# Side-chain swaps in a nanobody against a Flavobacterium DUF1810 protein

A helical phenylalanine, with a lone aromatic ring among aliphatic and polar neighbours, marked the binding site on this DUF1810 domain-containing protein from Flavobacterium. The binder was a 113-residue nanobody. All structures and binding effects described here came from computational prediction, and none was measured at the bench.

Target sequence: MHSNIALEKYLQAQENTYLQALSEIKAGKKQSHWIWFIFPTIASRFAPTEYNIKYALQSKQEAIDYLNHPILGQRLIEVTTELFKSPTTNIQDIFPKPDIKKIKACMTLFYKIAPEIDMFQKVIIKYFLAEFDQTTMQLVDNL

Starting nanobody: DVQLVESGGGLVQPGGSLRLSCAASESLASIDFMAWYRQGPGEQRELVAVIYDEDRTGYADSVKGRFTISRDNAKNMVYLLMSNLRPEDTAVYYCNRLDDGPWGQGTQVTVSS

Predicted starting complex, target first:
Amino acid sequence: MHSNIALEKYLQAQENTYLQALSEIKAGKKQSHWIWFIFPTIASRFAPTEYNIKYALQSKQEAIDYLNHPILGQRLIEVTTELFKSPTTNIQDIFPKPDIKKIKACMTLFYKIAPEIDMFQKVIIKYFLAEFDQTTMQLVDNL
Amino acid sequence: DVQLVESGGGLVQPGGSLRLSCAASESLASIDFMAWYRQGPGEQRELVAVIYDEDRTGYADSVKGRFTISRDNAKNMVYLLMSNLRPEDTAVYYCNRLDDGPWGQGTQVTVSS
């Protein structure tokens, strides 16, 4: 059991948006604004804008807690699986360019903390030809 | 159900080269991504290289610049050209499709002096 107050913001943001995000990914095109809290990234990876700061995971341990959360972790794996299953091989068909960088960073982060969960690596292989986000790798090692 | 048969492994000295082959039982033209993986003793299987087509290939950092993946859809073949081999490249090498399929028996590569 881990009642994590820091993670409540993700649950609140996802309450009315997760099913929409999942549906848009299944349909093959992001249409609304949810990248920050559906595919969270490590702190300091991106410019310090309001939502980048608000929804950044502050440490390796916070990313572990996110993945182990019975709702948030399952949702991350589910939405990642649907992204992998898309019929396109070109991620620009699904996401605008700024979001593509966040997908790469998010998948790199969660692969780094849980390499036994192969779906994160599968997304990196499919859409980024096995090129991980090196900045995220370095940040996770230093935070 | 695509069956894949790996071949071309063997014993080679450090600095040597080998070309691995992967023969598919069905047409590769309908399979988007093909990959080579390897598994060393007591280790998890790891990605080595991935190919969609001649212009879209990717490599693990440990093999970049030394290995080249290619595919020939007309012959239903995927290849891995391995150059400048090192003892740490010793492993059983497998090819597979990225979107999940059965594993073959693999082909053993042993790099030893």

Residues were numbered sequentially along each chain, without an antibody numbering scheme. The target site comprised helical residues F84, Q121, K122, I125 and K126, and loop residues S86, P87, T89, N90, L129 and A130.

At the start, the binder's CDR1 rested on target T89 through D32 and F33, with F33 also reaching K126. Framework L47 and CDR2 V50 lay against target I125, V50 and R56 against L129, and Y52 against T89. In CDR3, L98 met target F84, I125 and K126, and D99 met F84. Each variant was built from and compared with the parent, meaning the best design up to that point.

## 1. D100G

The CDR3 swap D100G was predicted to be helpful. The aspartate had only grazed target K122, and glycine made no steady contact. Those contacts did not explain the gain, although glycine may have given the loop more freedom to settle. The swap was carried forward.

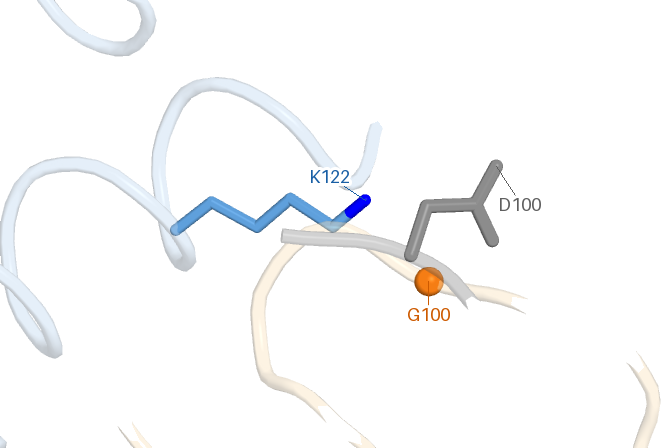
D100G near target K122, with the old side chain in gray, the new one in orange and target residues in blue. In every panel, a dashed line is a polar contact in that particular model; only those that persist from model to model count as bonds in the text.

## 2. R56I and Y59L

Combining R56I and Y59L in CDR2 was predicted to weaken binding greatly, leaving no reliable placement on the target. R56 had hydrogen-bonded to target T89 and leaned on L129, while Y59 had brushed L129 and A130. Isoleucine cannot form a side-chain hydrogen bond, a plausible cost, but the two effects could not be separated. The parent was retained.

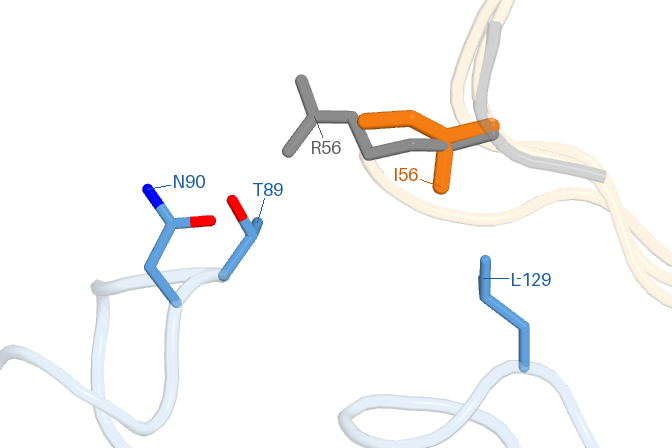
R56I, laid onto the parent's pose, with target T89, N90 and L129.

## 3. Y52T and D99E

The variant with Y52T in CDR2 and D99E in CDR3 underperformed by a wide margin in silico and was discarded. Y52 had rested on target T89, and D99 on F84. The variant could not be docked with confidence, so no new contacts showed whether the smaller residue at 52, the longer acid at 99 or both were responsible.

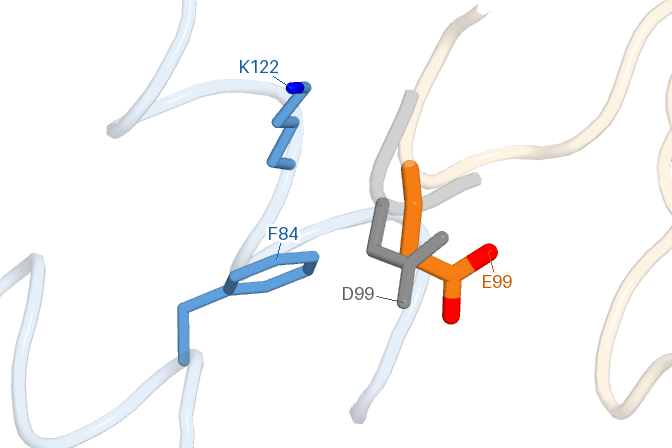
D99E with target F84 and K122.

## 4. D32N and E54K

D32N in CDR1 together with E54K in CDR2 was predicted to be very harmful. Neither residue had a steady target contact in this parent, yet the variant's position became uncertain, so lost contacts offered no explanation. The pair raised the binder's net charge, which may have suited a lysine-bearing site poorly. Neither swap was kept.

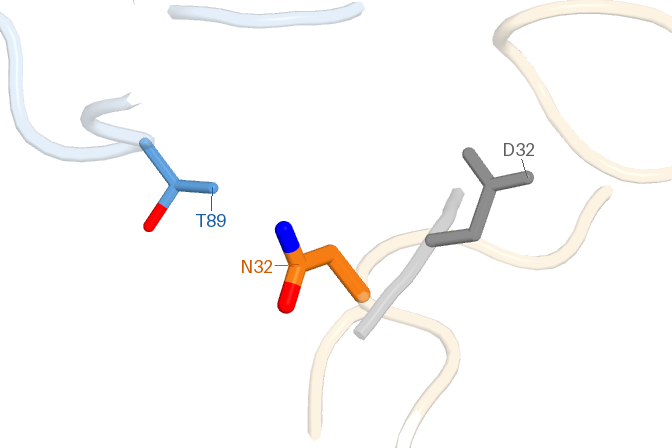
D32N beside target T89.

## 5. D99Y

On its own, D99Y was predicted to weaken binding sharply and was dropped. The aspartate had sat against target F84, whereas the tyrosine variant found no dependable binding mode. Two aromatic rings can pair well, but tyrosine may have been too bulky here, and it also removed a negative charge near target K122.

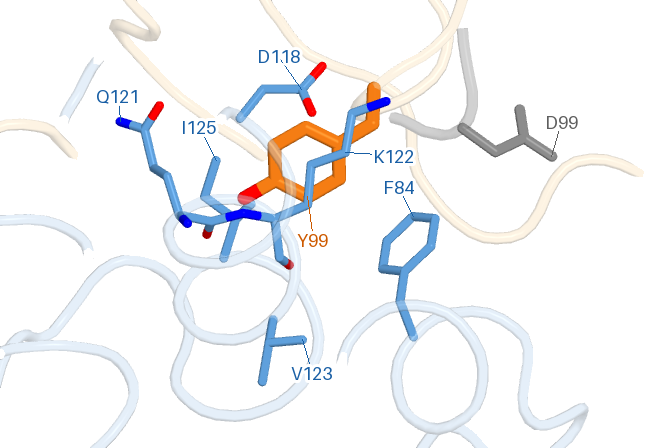
D99Y, laid onto the parent's pose, with target residues including F84, Q121, K122 and I125.

## 6. G58Y and L98V

With G58Y in CDR2 and L98V in CDR3, the variant underperformed badly in silico and had no trustworthy pose. G58 had lain just within reach of target L129, where a ring might not fit. L98 had spanned target F84, I125 and K126, which the shorter valine might fail to do. Either could have caused the loss, and the parent stood.

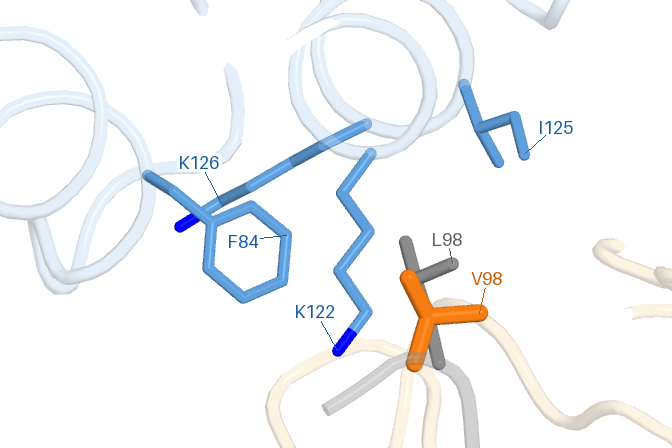
L98V with target F84, K122, I125 and K126.

## 7. E54Q and D99E

Pairing E54Q with D99E outperformed the parent in silico. Position 54 had no steady target contact before or after, and E99 lay against target F84 as D99 had, so the contacts did not reveal the source of the gain. The result did show that glutamate could be accommodated at 99, shifting suspicion in variant 3 toward Y52T. Both swaps entered the parent.

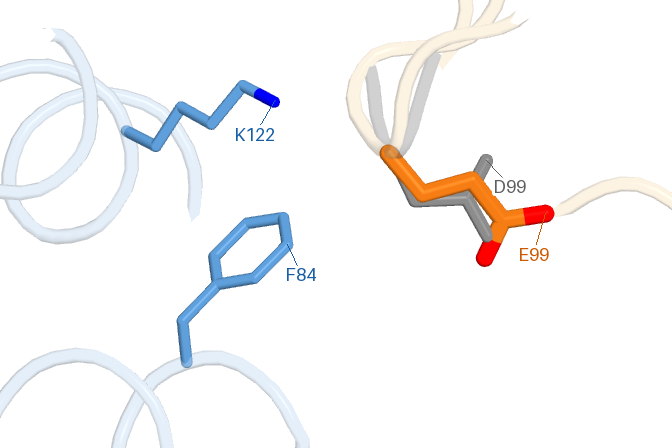
D99E, here paired with E54Q, beside target F84 and K122.

## 8. F33V and Y52D

F33V in CDR1 and Y52D in CDR2 were together predicted to strengthen binding. F33 had pressed on target T89 and K126, which V33 only skimmed. Y52 had rested on T89, while D52 lightly touched T89 and L129.

The gains appeared elsewhere in the binder: D32 settled against T89, V50 against L129, and D53 formed a hydrogen bond to T89. Removing two rings may have let neighbouring residues approach the target more closely. Neither swap could be credited alone, and both were carried forward.

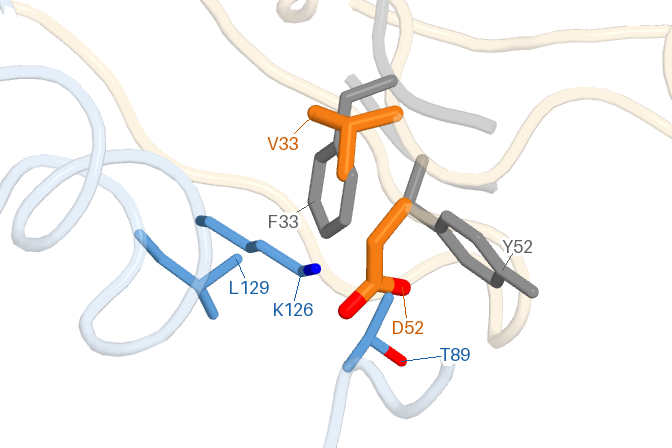
F33V and Y52D with target T89, K126 and L129.

## 9. D52T and R56G

The CDR2 pair D52T and R56G was predicted to be strongly harmful. In the parent, R56 hydrogen-bonded to target N90 and the backbone of T89 while lying along L129. Glycine kept only a faint touch on L129. Binder Q54, which by now hydrogen-bonded to T89 and N90, lost both bonds as well.

T52 made slight contacts much like those of D52, adding one with target K126. The lost polar network therefore suggested R56G as the larger problem, though the swap was not isolated. The variant was set aside.

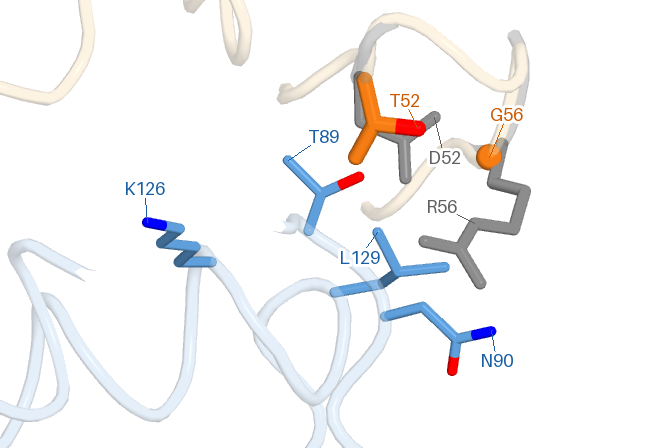
R56G and D52T with target T89, N90, K126 and L129.

## 10. R56K

Even the conservative swap R56K underperformed markedly in silico. Lysine kept the positive charge, the hydrogen bond to target N90 and the contact with L129, but lost the bond to the T89 backbone. Arginine's broad guanidinium group can donate hydrogen bonds in several directions, and apparently bridged the two loop residues as a single amine could not. R56 stayed.

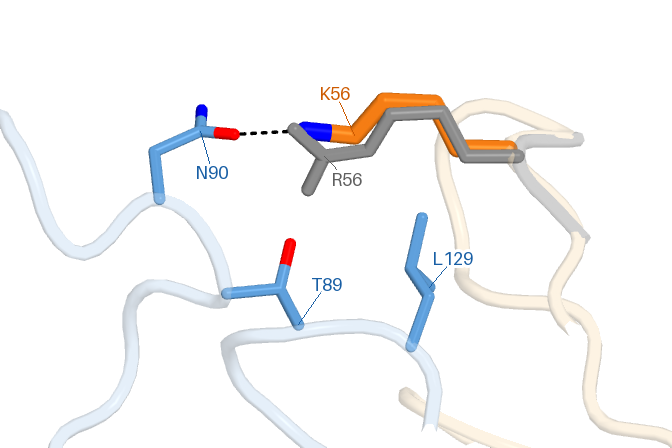
R56K with target T89, N90 and L129.

## 11. D53T and G58I

Introducing D53T and G58I into CDR2 was predicted to weaken binding severely, with no convincing arrangement of the complex. D53 had hydrogen-bonded to target T89, and G58 had barely reached L129. As in variant 6, a large side chain at 58 may have crowded the interface, but each time a second swap clouded that reading. The parent was unchanged.

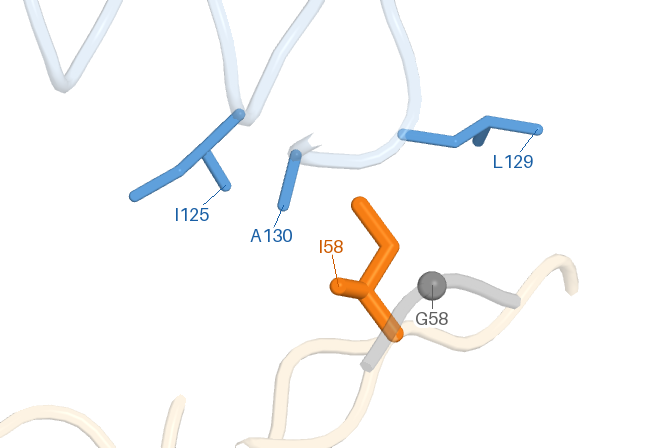
G58I with target I125, L129 and A130.

## 12. D53L and Y59H

A variant carrying D53L and Y59H fared far worse than the parent in silico and was not kept. Leucine gave up the hydrogen bond from position 53 to target T89 and made no steady contact in return. Binder Q54 also lost its bond to N90. H59 brushed target L129 just as Y59 had, so the loss of the polar group at 53 seemed the likelier cause.

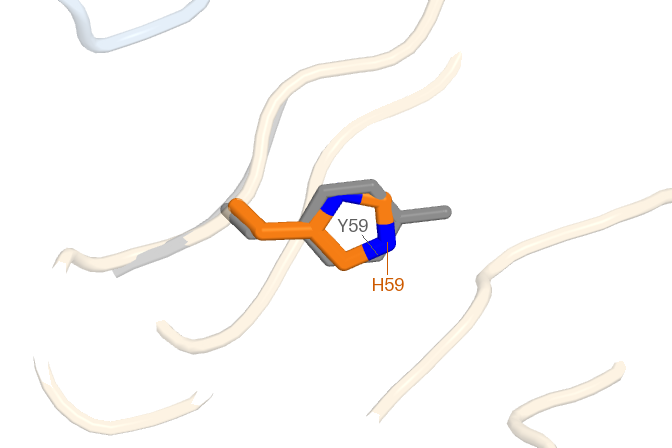
Y59H, with no target residue close enough to be drawn.

## 13. V33L

The single swap V33L was predicted to be very harmful. Valine had lightly touched target T89 and K126, whereas leucine pressed on K126 and no longer met T89. A firmer contact thus did not mean a better design. The longer side chain may have disturbed the close fit reached when F33 and Y52 were made smaller. Valine was retained.

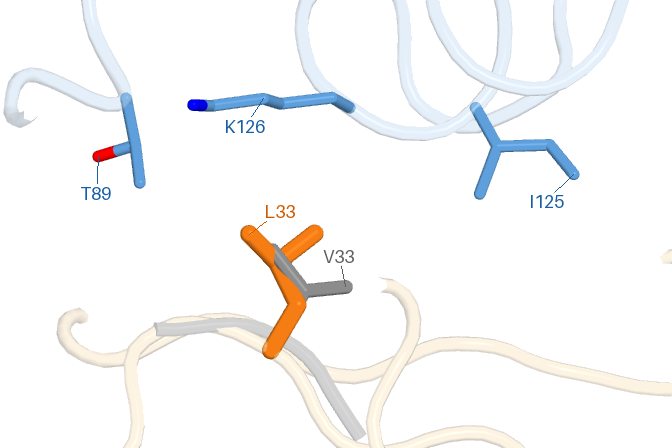
V33L with target T89, I125 and K126.

## 14. L98G

L98G was predicted to weaken binding drastically, and the nanobody no longer had a well-defined place on the target. Leucine had covered target F84, I125 and K126, the last presumably along its aliphatic stem. Glycine offered no side chain to fill that space and may also have loosened CDR3. This isolated swap supported a role for L98 as a hydrophobic anchor, and the leucine remained.

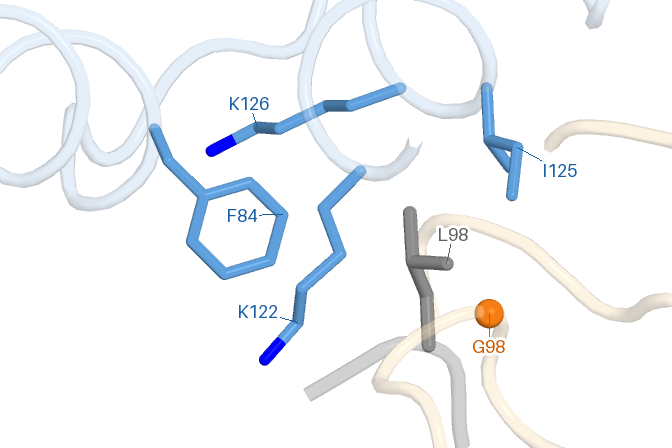
L98G with target F84, K122, I125 and K126.

## 15. E99L

E99L underperformed in silico, though less severely than the other rejected variants. Glutamate had lain firmly against target F84, while leucine only grazed F84 and K122. Taken with D99Y, this suggested that the position suited an acid better than a hydrophobic group, perhaps because of the nearby lysine, although no salt bridge was seen. E99 was kept.

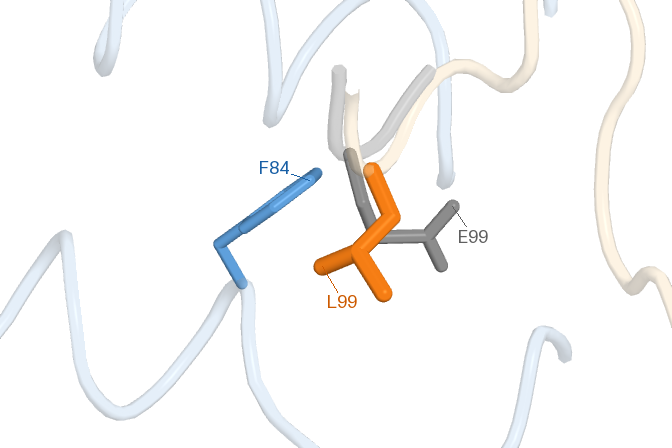
E99L beside target F84.

## 16. Q54D

Q54D was predicted to weaken binding substantially. Glutamine had hydrogen-bonded to target T89 and N90, but aspartate made neither bond and merely brushed N90. Being shorter and unable to donate a side-chain hydrogen bond, it probably could not stand in for the amide. The parent kept Q54.

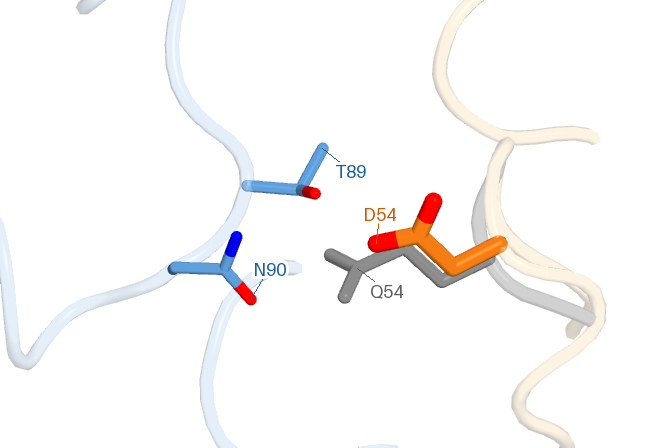
Q54D with target T89 and N90.

## 17. D32L

The CDR1 swap D32L outperformed the parent in silico and was adopted. Aspartate had rested on target T89 alone, while leucine kept that contact and extended it to P87. A proline ring and a threonine methyl group offer nonpolar surface, which leucine could plausibly cover without the cost of burying a charge.

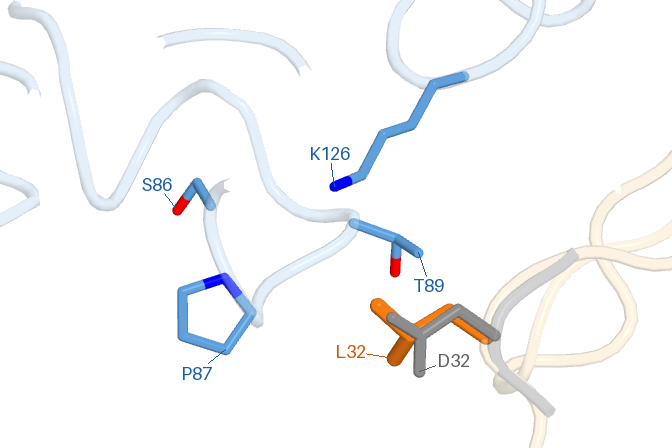
D32L with target S86, P87, T89 and K126.

## The resulting design

The best design overall was variant 17, which carried D32L, F33V, Y52D, E54Q, D99E and D100G. It far outperformed the starting nanobody in silico, and its interface was predicted with confidence.

Final sequence: DVQLVESGGGLVQPGGSLRLSCAASESLASILVMAWYRQGPGEQRELVAVIDDQDRTGYADSVKGRFTISRDNAKNMVYLLMSNLRPEDTAVYYCNRLEGGPWGQGTQVTVSS

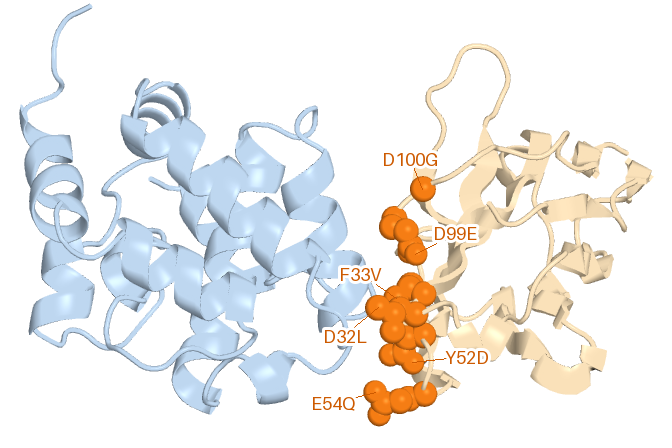
The whole final complex, with the target in pale blue, the binder in pale orange and side chains that differ from the start as orange spheres.

## What the predictions favored at this site

On the target's helical patch, the predictions favored aliphatic cover. Binder L98 spanned F84, I125 and K126, while L47 and V50, which were never varied, lay on I125, with V50 also reaching L129. Beside F84, position 99 did best with an acid.

At the target's loop, they favored a precise hydrogen-bond network: binder D53 to T89, and Q54 and R56 to both T89 and N90, with arginine also reaching the T89 backbone. Around that network, they preferred leucine at 32 over target P87 and T89, and the compact pair V33 and D52. In CDR3, they preferred glycine to aspartate at 100.

The predictions argued against stripping the side chain from 98, placing tyrosine or leucine at 99, lengthening V33 to leucine, shortening Q54 to aspartate, or replacing R56, even with lysine. More tentatively, because those swaps came only in pairs, they also disfavored bulk at 58, threonine at 52 and loss of the aspartate at 53.